Editing a minibinder against a Pseudomonas NTF2 fold immunity protein

The target is an NTF2 fold immunity protein domain-containing protein from Pseudomonas, possibly just one domain of it.

Target sequence: MAQNSKTKSGTALSEEVVERSFRDFSTALCNWELWFYKHKRAMRDVENDSSDADERAHAELLAIFSAHVTRKGRNYDKLENLVCSVHPEYEFEHNSVKLEISSQKKATVIYKKKHGLAQTYRLTFSIADNACKIQKREFQDDDKWRTTYI

Starting binder, 94 residues: GSGKIDIEVDVDEKAGTATLKATKRDLKKFFKMFPEYQVYLEKALKKEGKDSSILKEIAKAKKGLDEIVTIKLLAEYMEPILEDFEDLIRERRR

In silico complex, binder last:
Amino acid sequence: MAQNSKTKSGTALSEEVVERSFRDFSTALCNWELWFYKHKRAMRDVENDSSDADERAHAELLAIFSAHVTRKGRNYDKLENLVCSVHPEYEFEHNSVKLEISSQKKATVIYKKKHGLAQTYRLTFSIADNACKIQKREFQDDDKWRTTYI
Amino acid sequence: GSGKIDIEVDVDEKAGTATLKATKRDLKKFFKMFPEYQVYLEKALKKEGKDSSILKEIAKAKKGLDEIVTIKLLAEYMEPILEDFEDLIRERRR
């Protein structure tokens, strides 16, 4: 359900709200990245100017981030240099997903990325603009969590 | 794309090595966006007995940003980079 738009005095995070927010964000990001990758690859094959696609890619990514990501710190710096990969960043091992509500206004989702280095990541969710939004992402480096871009 | 990061990786298939080449500016930017890949490359350098601290210095660099940085590793360590960043990295094989 779209609790991001309907949350009232229940500003508390729940497993359902956090799971929905994580799924909606990861799906939107995967779709955006698949589209952008295909477009960049097609443009490379014909050596065309890609400036219109880059403008669309930036605008769409900004819309996704505005809906799902807080503006804390450097959360939006990724928009300055659009990069995509052959595998979407938010494809994950479904059996690896662990959700934890740590307070009424803070939760985490841990997941293992399906491809690449198969890193384990942790997303921190909070309440911002009366919605459940991602506050930061961290990757697991041995026994430590280190900040990375969302 | 119009991302400004320009990284070249030259794979020497005869030697079984790969050489990453970029300006310090672009590599710093890459590590800022993908610090998990910085950590990965540090560990790969250590496994080959090479100085891994240079990557931390690059990530924090404020001067010499137009200098070219070269990182050489066994090709197997570079393959995840090449696969994950196909549209960012210019790959050459010889």

The site on the target spans loops carrying Val83 and Leu117, strands carrying Tyr121, Phe139 and Asp141, and helical residues such as Tyr37. The binder meets it with helices 1, 2 and 4 and adjoining loops. All structures here are computed, and every verdict on binding comes from prediction rather than measurement. Each round is compared with the reference, the best design so far. Below, target residues are marked as such, and all others belong to the binder.

1. For the Glu86 to Leu variant, predicted affinity stays level with the reference. In the loop after helix 4, Glu86 hydrogen-bonds to target Tyr37 and forms a salt bridge with target Arg41, whereas leucine finds no steady partner. Nearby contacts rearrange, and a new hydrogen bond from Asp84 to target Ser85 may offset some of the loss. The edit is not kept.

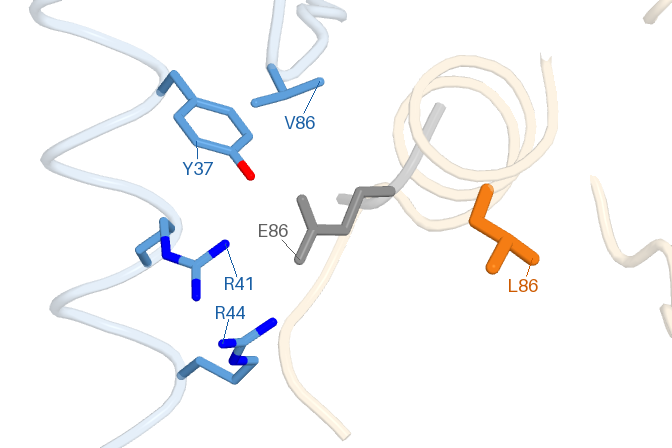
Glu86 to Leu, with the old side chain gray, the new one orange, and target Tyr37, Arg41, Arg44 and Val86 blue. The close-ups each come from a single predicted structure, whose polar contacts are dashed; some don't hold up in repeat predictions, and the text doesn't count them.

2. After Val39 to His, Phe85 to Ile and Leu88 to Gln, the modelled interface is plausibly less stable. On helix 2, His39 keeps valine's contact with target Phe139 but loses target Asp141. In the loop, Ile85 gives up a marginal contact with target Val83, while Gln88 settles against that residue. Placing polar groups beside hydrophobic ones may be costly, but no single edit can be blamed. None is kept.

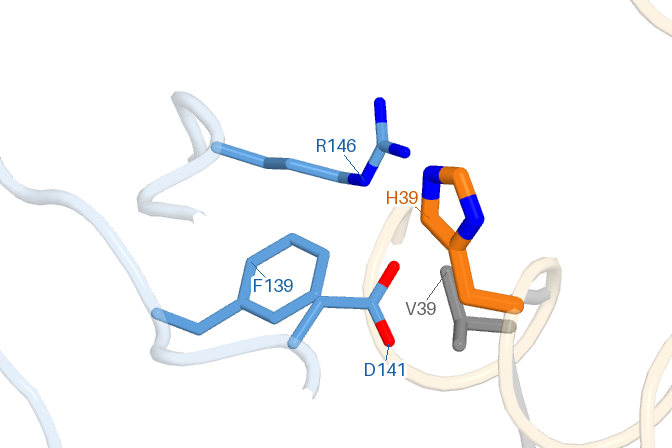
Val39 to His, with target Phe139, Asp141 and Arg146.

3. If Glu36 to Tyr is introduced, binding is predicted to weaken. From helix 2, Glu36 hydrogen-bonds to target Tyr121 and Thr148. Tyrosine lies against target Leu117, Gln119 and Phe139 but makes neither bond. A carboxylate is well suited to accepting bonds from two hydroxyls, which seems to outweigh its proximity to the negative target Glu89. Glu36 stays.

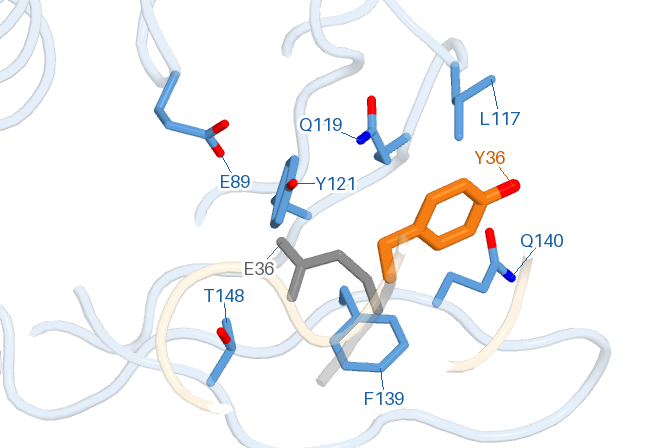
Glu36 to Tyr, with target Leu117, Gln119, Tyr121, Phe139 and Thr148.

4. Lys14 to Glu, Lys32 to Arg and Met33 to Gln versus the reference: equivalent in predicted binding. Loop position 14 has no steady target contact either way. On helix 1, Arg32 remains near the like charge of target Arg74 but no longer rests against it. Gln33 keeps methionine's contact with target Tyr149 and loses target Asn81 and Val83, suggesting that this packing is dispensable. The starting design remains the reference.

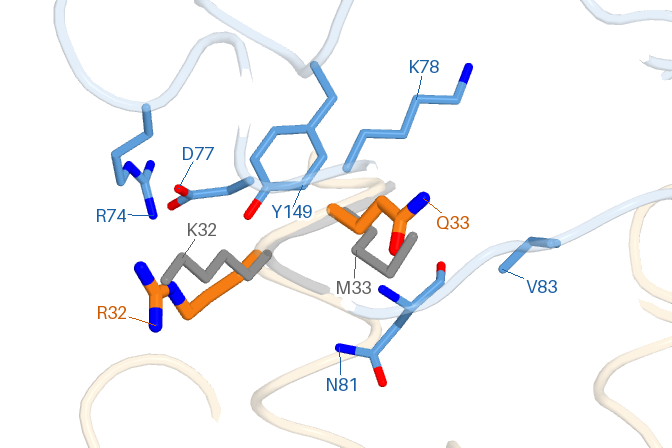
Met33 to Gln and Lys32 to Arg, with target Arg74, Asn81, Val83 and Tyr149.

5. For the variant with Lys32 to Arg, Met33 to Gln and Phe85 to Gly, predicted affinity rises. Arg32 now adds a salt bridge to target Asp77 and a hydrogen bond to target Tyr149, which Gln33 also touches. Gly85 only grazes the target, but Asp87 gains a backbone-to-backbone hydrogen bond with target Cys84, and Glu83 switches its bond from target His87 to the backbone of target Gly116. Comparison with round 4 points to glycine, whose small size and flexibility may let the loop approach more closely, although the variants also differ at position 14. All three edits enter the new reference.

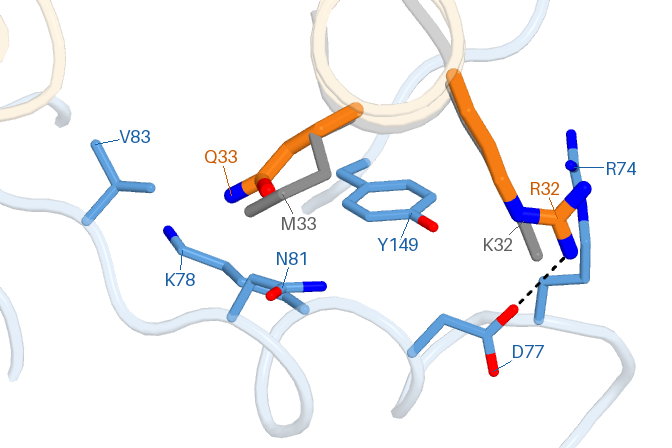
Met33 to Gln and Lys32 to Arg, with target Arg74, Asp77, Val83 and Tyr149.

6. The modelled interface after Glu36 to Trp is plausibly less stable. Tryptophan covers the same target residues, Gln119, Tyr121, Phe139 and Thr148, and also lies against target Glu89, but both hydrogen bonds disappear. As with tyrosine, aromatic packing appears to be a poor substitute for them. The edit is dropped.

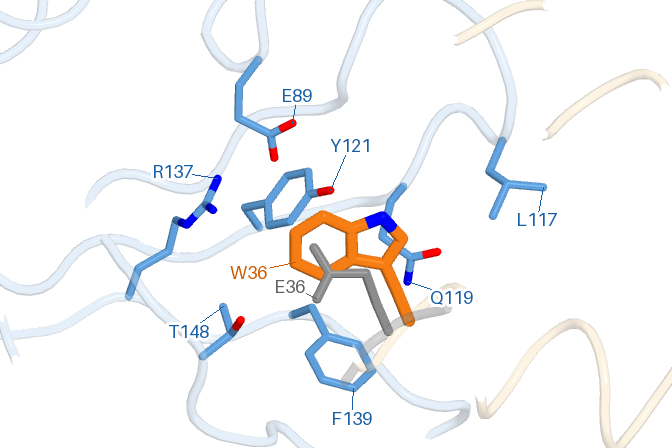
Glu36 to Trp, with target Glu89, Gln119, Tyr121, Phe139 and Thr148.

7. If Glu83 to Asp is introduced, binding is expected to stay about the same. The shorter acid on helix 4 loses contact with target His115 but still hydrogen-bonds to the backbone of target Gly116. Either length evidently reaches that partner, which may explain the tolerance. The reference keeps Glu83.

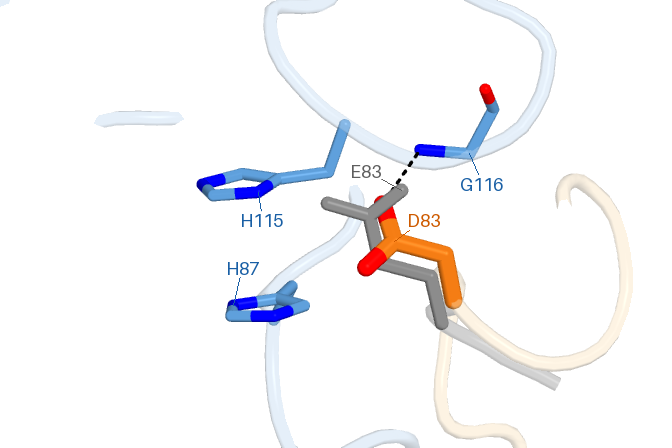
Glu83 to Asp, with target His87, His115 and Gly116.

8. Glu36 to Asp, Glu83 to Gln and Asp84 to Tyr versus the reference: far weaker in predicted binding. Asp36, one carbon shorter, keeps the hydrogen bond to target Tyr121 but loses target Thr148. On helix 4, positions 83 and 84 both give up bonds to the backbone of target Gly116. The binder shifts on the site, and Asp87 loses its backbone pairing with target Cys84. Disturbing two regions together may explain the size of the drop, though their shares cannot be separated. None of the edits is kept.

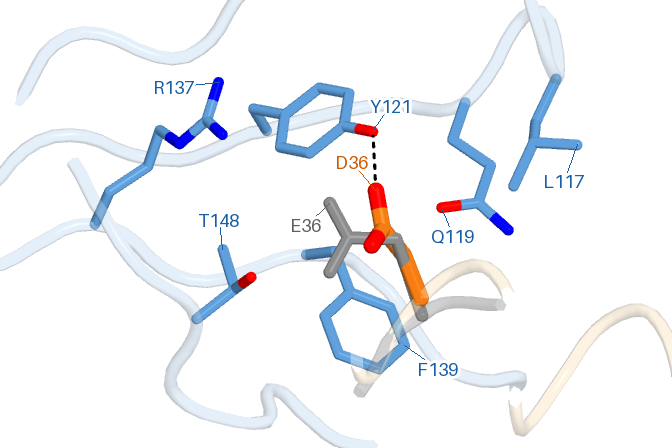
Glu36 to Asp, with target Leu117, Tyr121, Phe139 and Thr148.

9. For the Glu86 to Asp variant, computed affinity stays level. In this reference, Glu86 rests against target Val83 and Ser85, close to the like charge of target Glu89. Aspartate stays on target Val83, hydrogen-bonds to target Ser85 and avoids that close approach, while Arg32 loses its bond to target Tyr149. These changes may cancel, and the reference is unchanged.

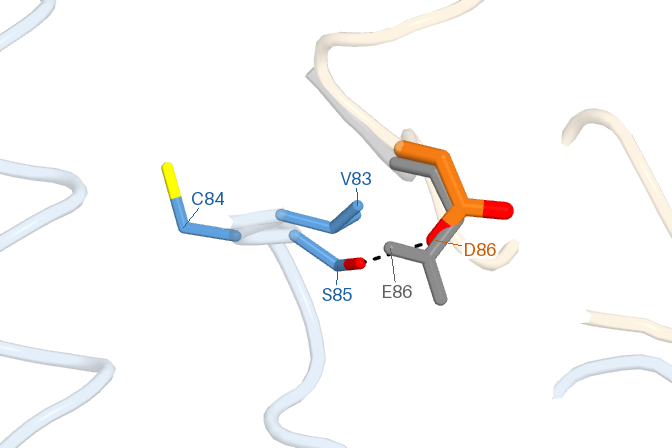
Glu86 to Asp, with target Val83, Cys84 and Ser85.

10. After Glu86 to Leu, the modelled interface is plausibly more stable. Leucine only brushes target Val83, Cys84 and Ser85, but the repulsion from target Glu89 is gone, Ile81 meets target Leu117, and Asp84 settles against target Gly116. Aspartate brings some of the same changes without a gain, so the contacts explain this only partly. The surroundings seem to matter: in round 1 this edit sacrifices a salt bridge and a hydrogen bond, and here Glu86 has neither to lose. Leu86 joins the reference.

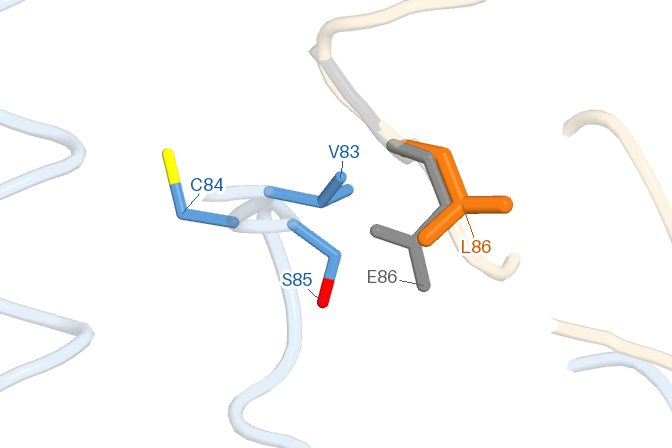
Glu86 to Leu, with target Val83, Cys84 and Ser85.

11. If Ile81 to Leu is introduced, predicted binding stays about the same. The differently branched side chain on helix 4 only skims target Leu117, and Pro80 loses its contact there too. Close packing from this side appears to be optional, perhaps because Tyr37 and Tyr40 also cover that leucine. Ile81 stays.

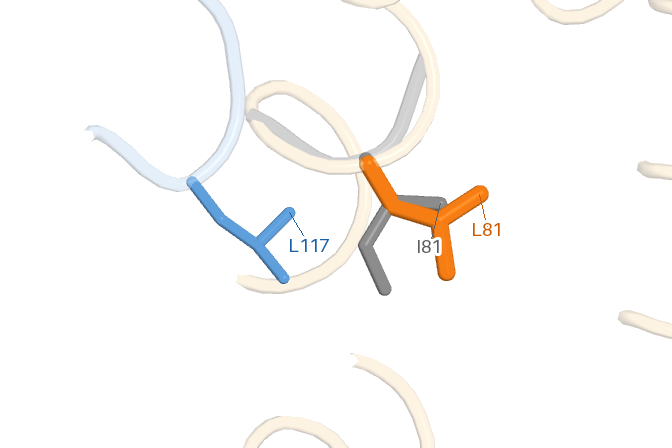
Ile81 to Leu, with target Leu117.

12. Glu36 to Tyr, Lys43 to Glu and Leu88 to Ala versus the reference: weaker in predicted binding. Tyr36 again lacks glutamate's hydrogen bonds. Reversing the charge at position 43 on helix 2 removes salt bridges to target Asp141 and Asp142, while Ala88 still reaches target Val83. Round 3 suggests that Tyr36 could suffice for the decline, leaving the cost of the other edits unknown. All are dropped.

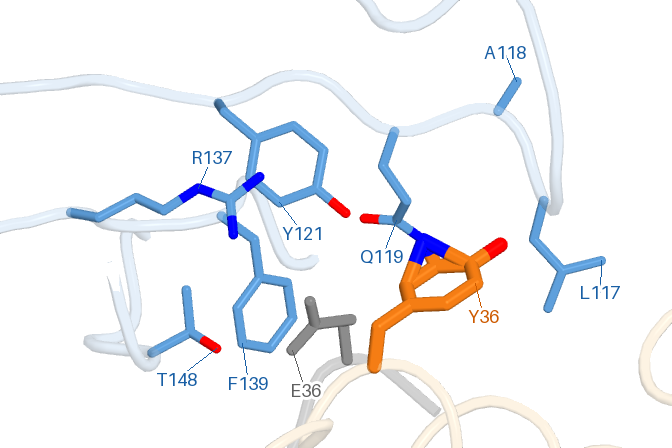
Glu36 to Tyr, with target Gln119, Tyr121, Phe139 and Thr148.

13. For the Arg32 to Thr variant, predicted affinity stays level. In this reference, Arg32 lies against the positive target Arg74 without the polar bonds seen in round 5. Threonine makes only glancing contact with target Arg74 and Tyr149, so lost packing may be balanced by reduced repulsion. Gln33 also gains a bond to the backbone of target Asn81. Arg32 is retained.

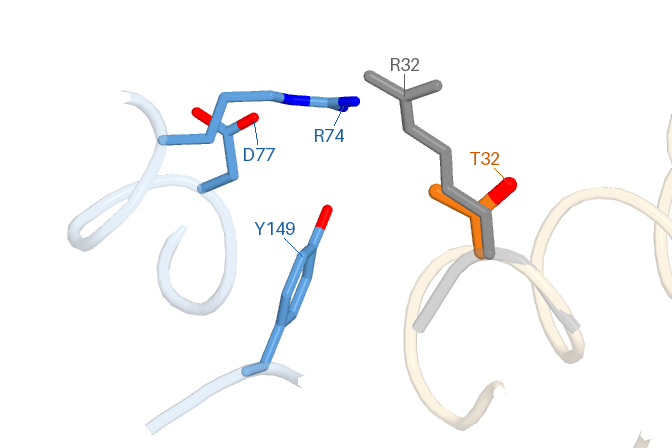
Arg32 to Thr, with target Arg74, Asp77 and Tyr149.

14. After Tyr37 to His, Gly85 to Phe and Asp87 to Gln, the interface is predicted to be far less stable. His37 on helix 2 still touches target Leu117. Phe85 lies against target Val83 but loses the backbone hydrogen bond that Gly85 makes with target Val86 in the reference. Gln87 trades aspartate's salt bridge with target Lys40 for a hydrogen bond and loses its bonds to the backbone of target Cys84. Disrupted pairing between the two loops is a likely cause, though no edit is isolated. None is kept.

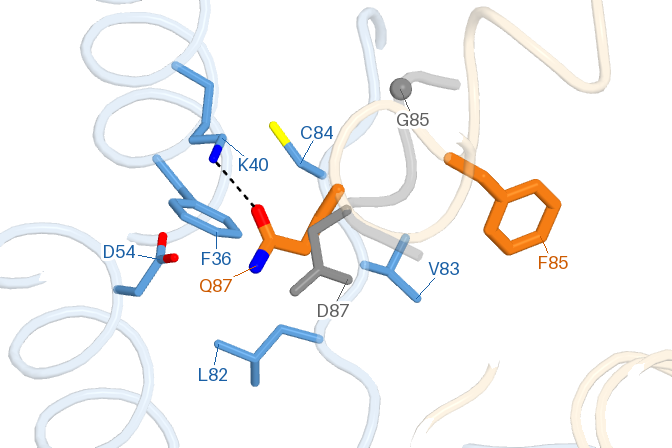
Asp87 to Gln and Gly85 to Phe, with the old binder laid onto the new pose beside target Phe36, Lys40, Val83 and Cys84.

15. If Gln33 to Glu is introduced, binding is expected to stay about the same. The similarly shaped acid remains against target Tyr149 and adds a hydrogen bond to target Asn81, while Pro80 and Ile81 lose contact with target Leu117. Position 33 appears to tolerate a charge without benefiting from it. The reference keeps Gln33.

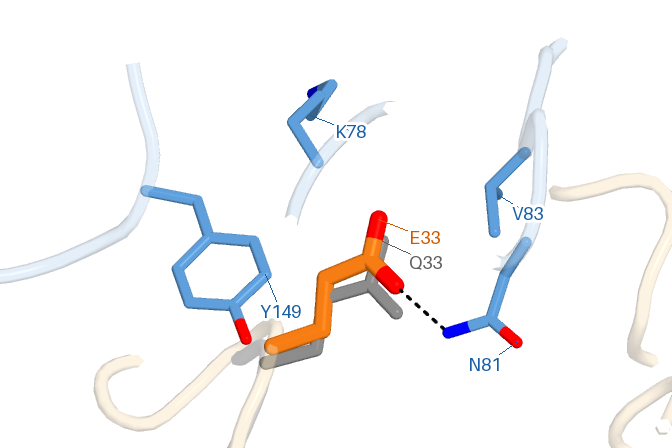
Gln33 to Glu, with target Lys78, Asn81, Val83 and Tyr149.

16. Arg32 to Gln, Lys43 to Tyr and Gly85 to Tyr versus the reference: far weaker in predicted binding. Gln32 hardly reaches target Arg74 and Tyr149, much like the tolerated threonine. Tyr43 loses the salt bridges to target Asp141 and Asp142, and Tyr85 rests against target Val86 without glycine's backbone bond. These two losses are the likelier causes, in unknown proportion. The edits are dropped.

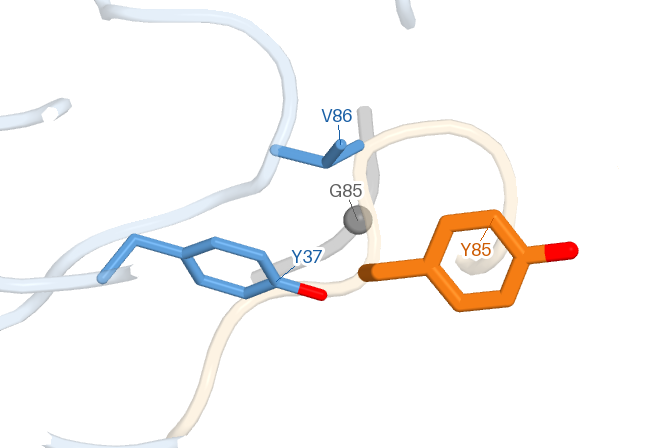
Gly85 to Tyr, with target Tyr37 and Val86.

17. For the variant with Tyr40 to Phe, Ile81 to Leu and Leu86 to Ser, predicted affinity falls. Phe40 on helix 2 stays against target Leu117, Leu81 loosens there as in round 11, and Ser86 touches the target as lightly as leucine does. Elsewhere, Asp84 loses packing with target Gly116 and Asp87 with target Val83. Since Leu81 alone is tolerated, the missing hydroxyl at 40 or the small polar residue at 86 may matter, but the contacts give no clear explanation. None is kept.

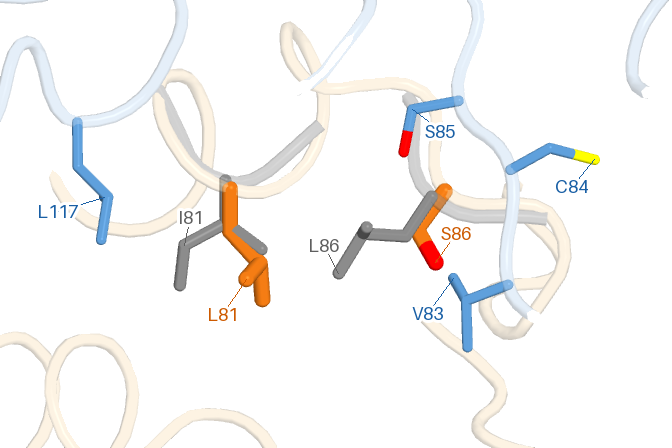
Leu86 to Ser and Ile81 to Leu, with target Val83, Cys84, Ser85 and Leu117.

The best design overall comes from round 10 and carries Lys32 to Arg, Met33 to Gln, Phe85 to Gly and Glu86 to Leu. It is predicted to bind better than the start, and its interface is modelled with confidence.

Final binder: GSGKIDIEVDVDEKAGTATLKATKRDLKKFFRQFPEYQVYLEKALKKEGKDSSILKEIAKAKKGLDEIVTIKLLAEYMEPILEDGLDLIRERRR

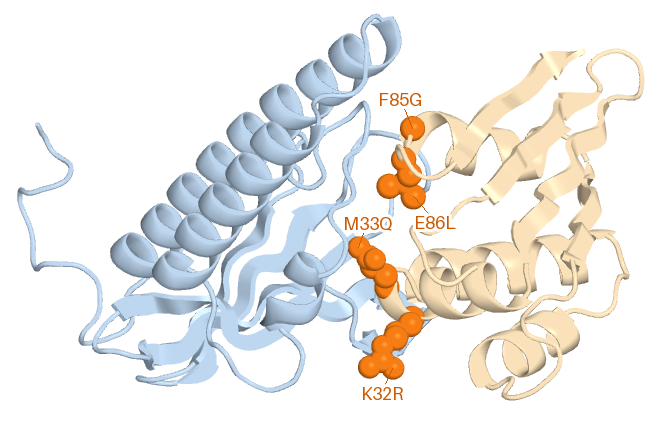
The final complex, with the target pale blue, the binder pale orange and side chains that differ from the start as orange spheres.

On helix 2, the predictions favor glutamate at 36, long enough to hydrogen-bond to both target Tyr121 and Thr148. They also favor lysine at 43 opposite target Asp141 and Asp142, though that evidence comes only from combined edits. Around these polar anchors, the best design has Pro35 and Val39 against target Phe139, and Tyr37 and Tyr40 against target Leu117.

Along helix 4 and the following loop, the favored arrangement has either acid at 83, glycine at 85, leucine in place of an acid at 86, and aspartate at 87. This pairs the binder's backbone with target Cys84 and Val86 and puts a negative charge by target Lys40. Positions 32, 33 and 81 tolerate the single substitutions tried. The predictions argue most directly against aromatic residues at 36 and, from combined edits, against bulk at 85 or removing the charges at 43, 83, 84 and 87.